# Mutating a minibinder against a Streptomyces carrier domain

The target is a carrier domain-containing protein from Streptomyces, and the sequence here may be just one domain of it. The site is a mostly helical surface that mixes hydrophobic, polar and charged side chains.

Target: MTFVPELEAPPMTVAEMTEVWTSAFGTAHLGAHDDFFDCGGHSLTAARISQQIEVLTGVRLPALAVFDNPTPAGLTQVVNRTLQHTAGRS

Starting minibinder, 67 residues: NNLSDKEVRERLEELIKVASPELKIGLKILKAWFESVKKKGDKKKMKRVKKDLKGLSKMVEAELANQ

Here is the predicted structure of the unmutated complex.
Amino acid sequence: MTFVPELEAPPMTVAEMTEVWTSAFGTAHLGAHDDFFDCGGHSLTAARISQQIEVLTGVRLPALAVFDNPTPAGLTQVVNRTLQHTAGRS
Amino acid sequence: NNLSDKEVRERLEELIKVASPELKIGLKILKAWFESVKKKGDKKKMKRVKKDLKGLSKMVEAELANQ
């Protein structure tokens, strides 16, 4: 039986990220694979998403990462990779 | 659509000088994205940069007209 250290942050789920995007776009329905640009996203939308990710996870993700990973599923992978990298700090 | 890379940069810098603090945030992010997309040569994303610039330019102009 292997214990996971209590200091590791839990991964962000795609569902949680989709809710972040829903709030930032002000729409009722977004899917995990909806494209940021097709939903009408722009640089202010990316800033709101980045801000909410930091609030929820502590990850300071540059807003440009949203443009490079333009779906909730893709952006979730970036955030979780970053969380895994910072887990050994605390 | 007809703007050169130099004209896009100049327009962004002009808008940043006059925009409200909130629109400045969006314009600075757009400028950073423009430089990244230009460096990679991604023509599809450059078209998106120019579309976003048009939208933000309209927002800045609307704020100035309300003064």
């Amino acid at each position: 039986m292997t214990f996971v250290p209590e200091l590791e942050a839990p991964p962000m789920t795609v569902a949680e990220m989709t809710e972040v995007w829903t709030s930032a776009f002000g729409t009722a329905h977004l899917g995990a694979h909806d494209d940021f640009f097709d939903c009408g996203g722009h640089s202010l939308t990316a800033a709101r998403i980045s801000q909410q990710i930091e609030v929820l996870t502590g990850v300071r993700l540059p807003a440009l990462a949203v443009f490079d990973n333009p779906t909730p599923a893709g952006l979730t992978q970036v955030v979780n990779r970053t969380l895994q990298h910072t887990a050994g700090r605390s | 659509n007809n703007l050169s890379d130099k004209e896009v940069r100049e327009r962004l810098e002009e808008l940043i000088k006059v925009a409200s603090p909130e629109l400045k945030i969006g314009l600075k992010i757009l400028k950073a994205w423009f430089e990244s997309v230009k460096k990679k040569g991604d023509k599809k994303k450059m078209k998106r940069v120019k579309k976003d610039l048009k939208g933000l330019s309209k927002m800045v102009e609307a704020e100035l007209a309300n003064q």

All structures and effects below come from a structure prediction model rather than from measurement, so real binding may differ.

At the start, binder helix 2 lays I29, A32 and W33 across a hydrophobic patch that includes target F37, A47, A63, L64 and F67, while the backbone of its G26 hydrogen-bonds to target S43. On helix 3, binder K45 and R48 form salt bridges with target D68 and D38 respectively, and binder D52 meets target H42 and S43. Note that both chains have an R48.

## Candidate 1: G26Y+W33I

The call for G26Y+W33I is that predicted binding is down. The binder no longer settles into a reliable pose. Tyrosine may crowd target S43, or isoleucine may cover target F37, L64 and F67 less well than tryptophan, but the two effects can't be separated. The starting design stays.

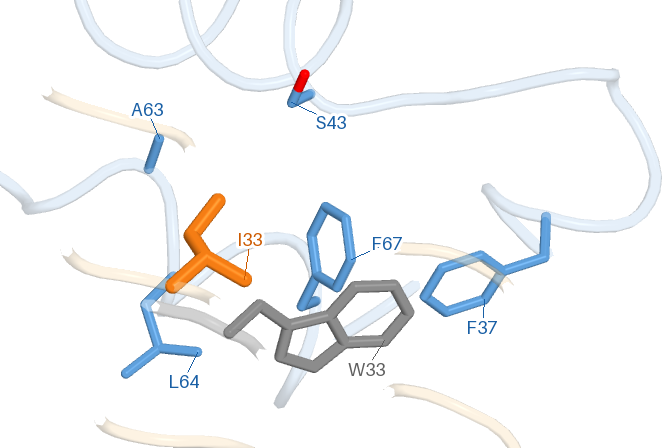
Binder W33I near target F37, S43, A63, L64 and F67, with the old side chain gray, the new one orange and target residues blue. Only one of the repeated predictions is pictured each time, with dashes for its possible hydrogen bonds; the text goes by what most predictions agree on, which may be fewer bonds.

## Candidate 2: W33I+K40S

Predicted affinity for the W33I+K40S variant goes down, and its placement is again uncertain. Binder K40 only grazes target D68, so suspicion falls on W33I, shared with the previous candidate though never tested alone. Neither mutation is kept.

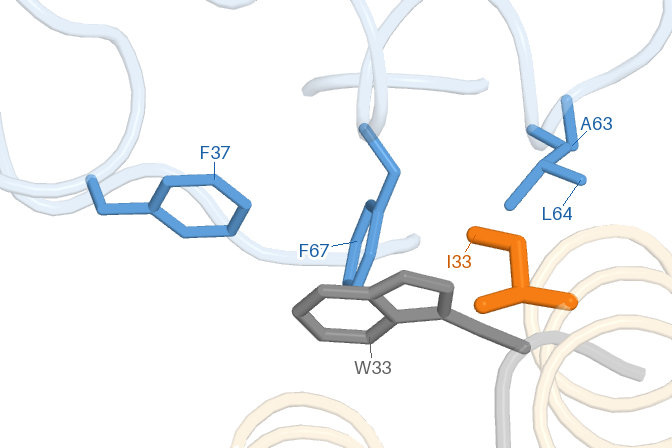
Binder W33I beside target F37, A63, L64 and F67.

## Candidate 3: L3M+E13D

Once L3M+E13D is introduced, the binder is predicted to be neither tighter nor weaker. Binder positions 3, in a loop, and 13, on helix 1, make no lasting target contact before or after. The starting design is still the best design so far.

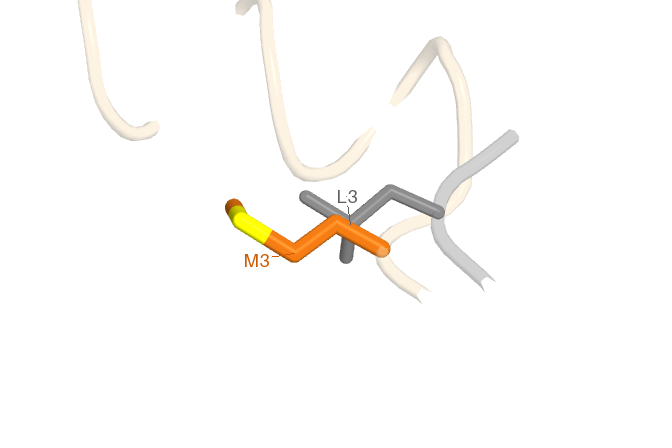
Binder L3M, with no target residue close enough to draw.

## Candidate 4: I29T+W33M

The model says I29T+W33M leaves the interface about as strong as before. The smaller T29 keeps target S43 and A47 but loses A63 and F67. M33 gives up target F37, holds L64 and F67, and picks up A63. Binder L30 and V37 also come to rest on target S43 and L64 respectively, so gains may offset losses. The pair is not carried forward.

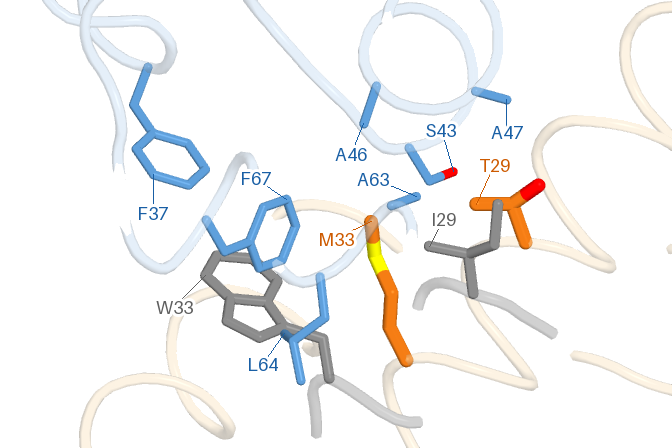
Binder I29T+W33M among target F37, S43, A46, A47, A63, L64 and F67.

## Candidate 5: W33L+L56T

With W33L+L56T in place, the binder is expected to hold the target more tightly. L33 lets go of target F37 but still covers L64 and F67, so a large aromatic ring seems unnecessary. Binder L56 brushes target S43 and L44, whereas T56 brushes only S43.

Nearby, binder L23 gains target L44, binder L30 gains target S43, and binder I29 trades target S43 for A46. Helix 2 may be seating better, though neither mutation can claim that alone. This becomes the best design so far.

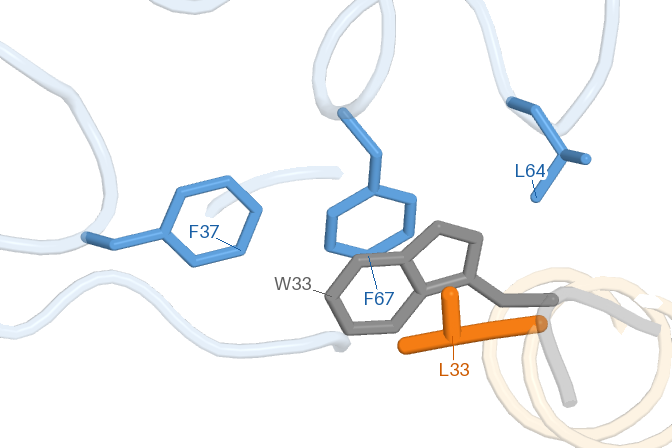
Binder W33L with target F37, L64 and F67.

## Candidate 6: I25M

The predicted effect of I25M on target engagement is a large drop from the best design so far. On helix 2, I25 sits against target A47 and Q51, and with methionine no dependable complex emerges. The compact, branched isoleucine probably fits this spot in a way a longer, floppier chain can't. I25 stays.

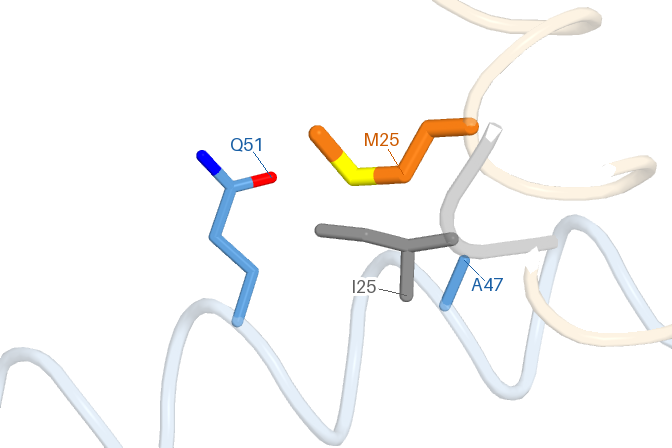
Binder I25M next to target A47 and Q51.

## Candidate 7: G26A

Here is the call for G26A: predicted binding is sharply up. Glycine only skims target S43, L44 and A47, while alanine nestles against S43 and L44. The added methyl likely fills a small gap, and alanine's preference for helices may also steady helix 2. G26A joins the best design so far.

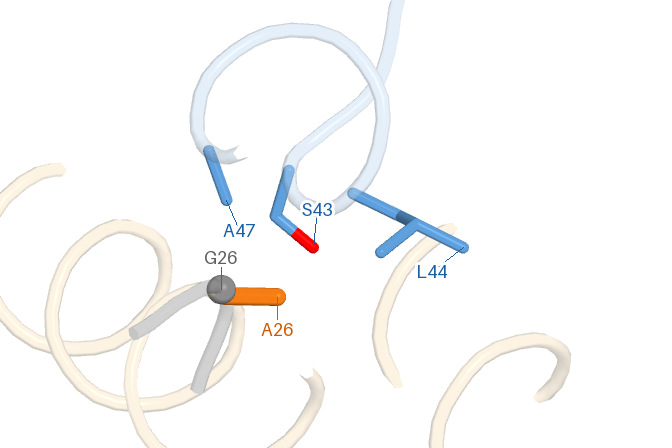
Binder G26A facing target S43, L44 and A47.

## Candidate 8: E22L+D52S

Predicted affinity for E22L+D52S falls steeply, with no trustworthy pose. Beforehand, binder E22 lies on target L44 and forms a salt bridge with target R48. Binder D52 rests against target H42 and S43, hydrogen-bonding to the serine's backbone and side chain. Leucine has no charge and serine has less reach, so either loss could be responsible. Both mutations are dropped.

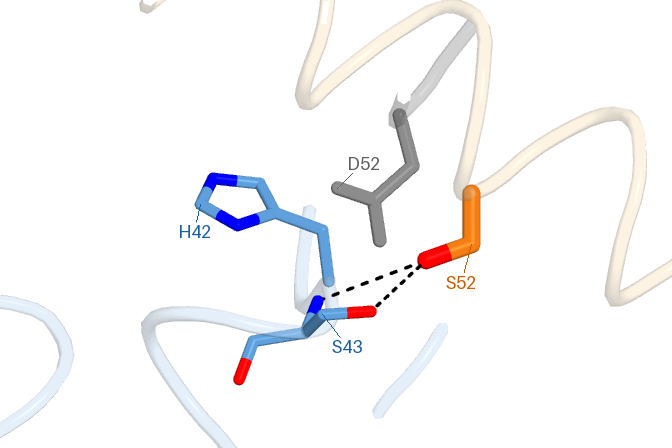
Binder D52S by target H42 and S43.

## Candidate 9: L23A+A26V

Once L23A+A26V goes in, the design is predicted to be a much weaker binder, and it can't be placed with confidence. Trimming binder L23 presumably costs its contact with target L44, while valine may overfill the space A26 occupies against target S43 and L44. The pair is set aside.

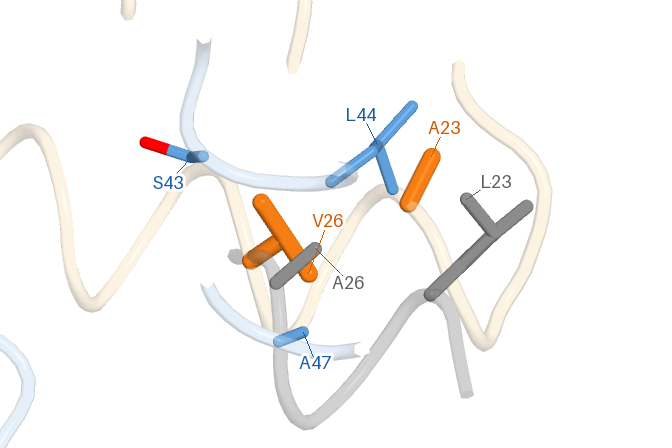
Binder L23A+A26V near target S43, L44 and A47.

## Candidate 10: E22D

The model says E22D greatly weakens the interface, leaving no well-defined pose. Aspartate keeps the negative charge but is one methylene shorter. That suggests charge alone isn't enough: the side chain needs the length to lie along target L44 and still reach target R48. E22 stays.

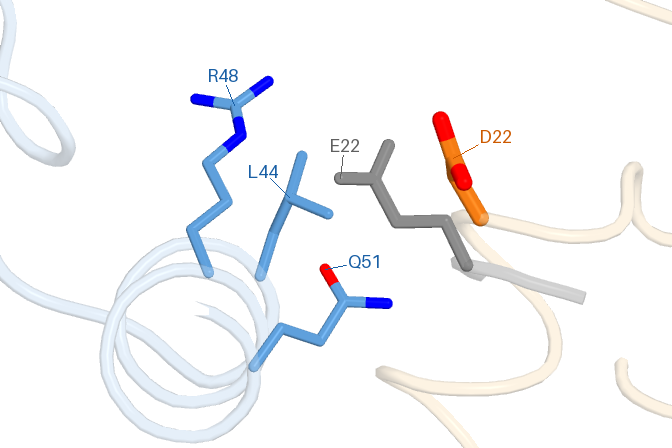
Binder E22D with target L44, R48 and Q51.

## Candidate 11: S36L+R48L

With S36L+R48L in place, the binder is expected to hold the target more loosely. On helix 2, L36 turns a glancing touch on target L64 into real packing. On helix 3, however, binder R48 leans on target F37, and its leucine replacement makes no lasting contact. That loss may outweigh the gain, and neither mutation is kept.

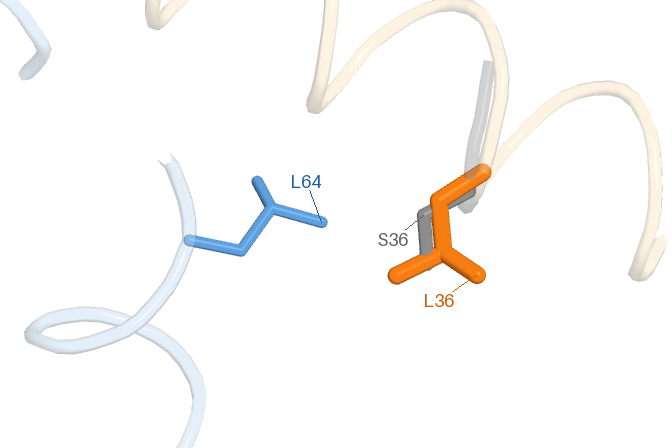
Binder S36L beside target L64.

## Candidate 12: K17A+S36R

For K17A+S36R, computed target engagement improves on the best design so far. Where serine hardly reaches target L64, R36 lies against it and adds a salt bridge to target D68. Arginine suits such a border, with a greasy stem and a charged tip. Binder position 17 on helix 1 stays off the target, so S36R is the likelier cause, although it isn't isolated. Both mutations are carried forward.

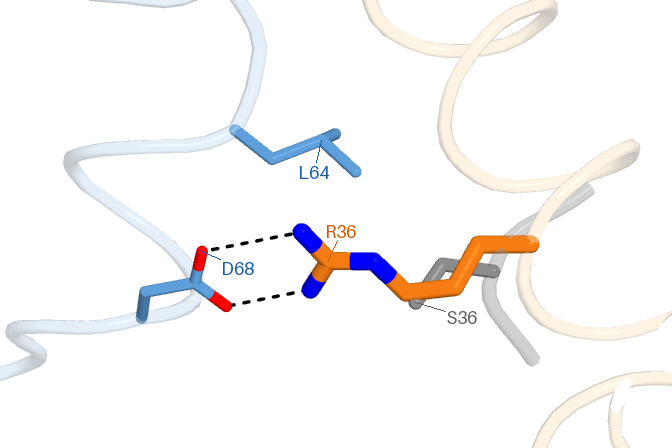
Binder S36R with target L64 and D68.

## Candidate 13: E22Y+L33M

Predicted affinity for E22Y+L33M drops a long way. Y22 contacts target L44 and R48, but a hydrogen bond replaces glutamate's salt bridge to that arginine. M33 touches target L64 and F67 just as leucine does, which points to the lost charge pair without proving it. The best design so far is unchanged.

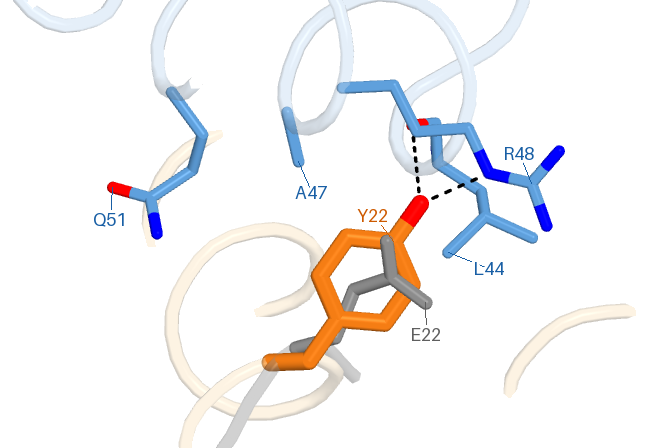
Binder E22Y among target L44, A47, R48 and Q51.

## Candidate 14: K6E+V37T

Once K6E+V37T is introduced, modelled binding is neither tighter nor weaker. Binder positions 6 on helix 1 and 37 on helix 2 have no persistent target contact in either version, which may be why even a charge reversal passes unnoticed. The mutations aren't retained.

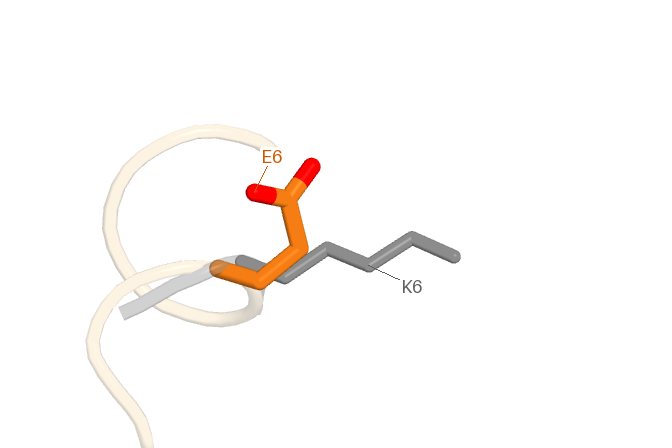
Binder K6E, with no target residue near enough to show.

## Candidate 15: E22K+L30K

The model says E22K+L30K severely weakens the interface, and it finds no convincing pose. K22 would put a positive charge where glutamate pairs with target R48. K30 adds another where leucine lightly touches target S43. Repulsion is a plausible cause, and both mutations are discarded.

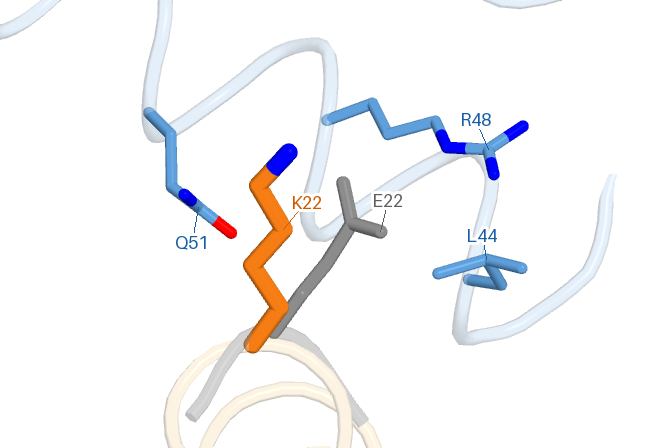
Binder E22K laid onto the earlier design's pose, with target L44, R48 and Q51.

## Candidate 16: S4T+V37T

With S4T+V37T in place, the binder is expected to bind about as before. Neither binder position 4, in a loop, nor 37, on helix 2, engages the target steadily before or after the change. The pair is left out.

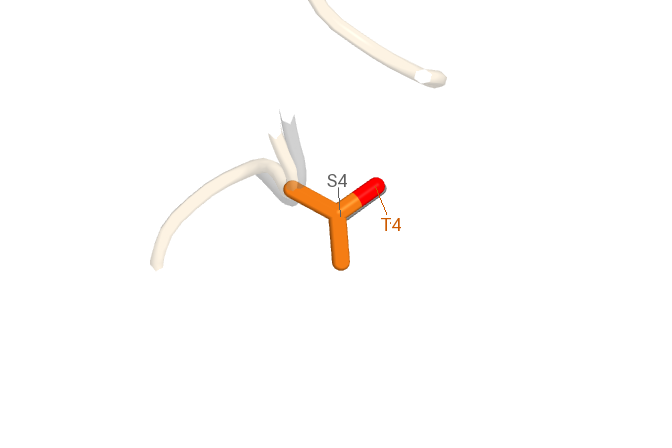
Binder S4T, with no target residue within drawing range.

## The final design

The best design overall is candidate 12, which carries K17A+G26A+W33L+S36R+L56T. It is predicted to bind far better than the start, with a confidently modelled interface.

Final sequence: NNLSDKEVRERLEELIAVASPELKIALKILKALFERVKKKGDKKKMKRVKKDLKGTSKMVEAELANQ

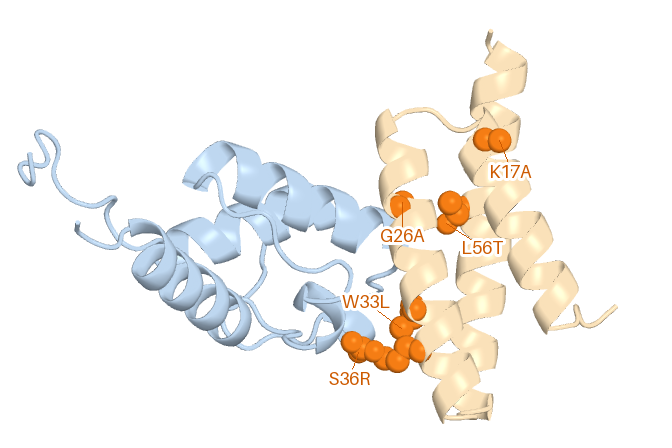
The whole final complex, with the target pale blue, the binder pale orange and side chains that differ from the start as orange spheres.

## What this target wants from a binder

The predictions favor a helix with a closely fitted hydrophobic face and a charge at each end. Binder L23 and A26 meet target L44, binder I25 meets target A47 and Q51, and binder I29, A32 and L33 together cover target A46, A47, L64 and F67. Single mutations give the clearest evidence: alanine is strongly preferred over glycine at binder position 26, and isoleucine over methionine at 25.

At the ends of that face, the predictions favor glutamate at binder position 22 for target R48, and probably arginine at 36 for target L64 and D68. On helix 3, binder D52 and T56 supply polar groups that hydrogen-bond to target S43, while binder M59 adds packing against target L44.

The clearest things to avoid in the binder are I25M and replacing E22, even with aspartate. Residues larger than alanine at 26, isoleucine at 33, lysine at 30, and the loss of binder L23, R48 or D52 also accompany weaker predicted binding, but each is seen only alongside another mutation. Candidates that change only positions away from the interface make little predicted difference.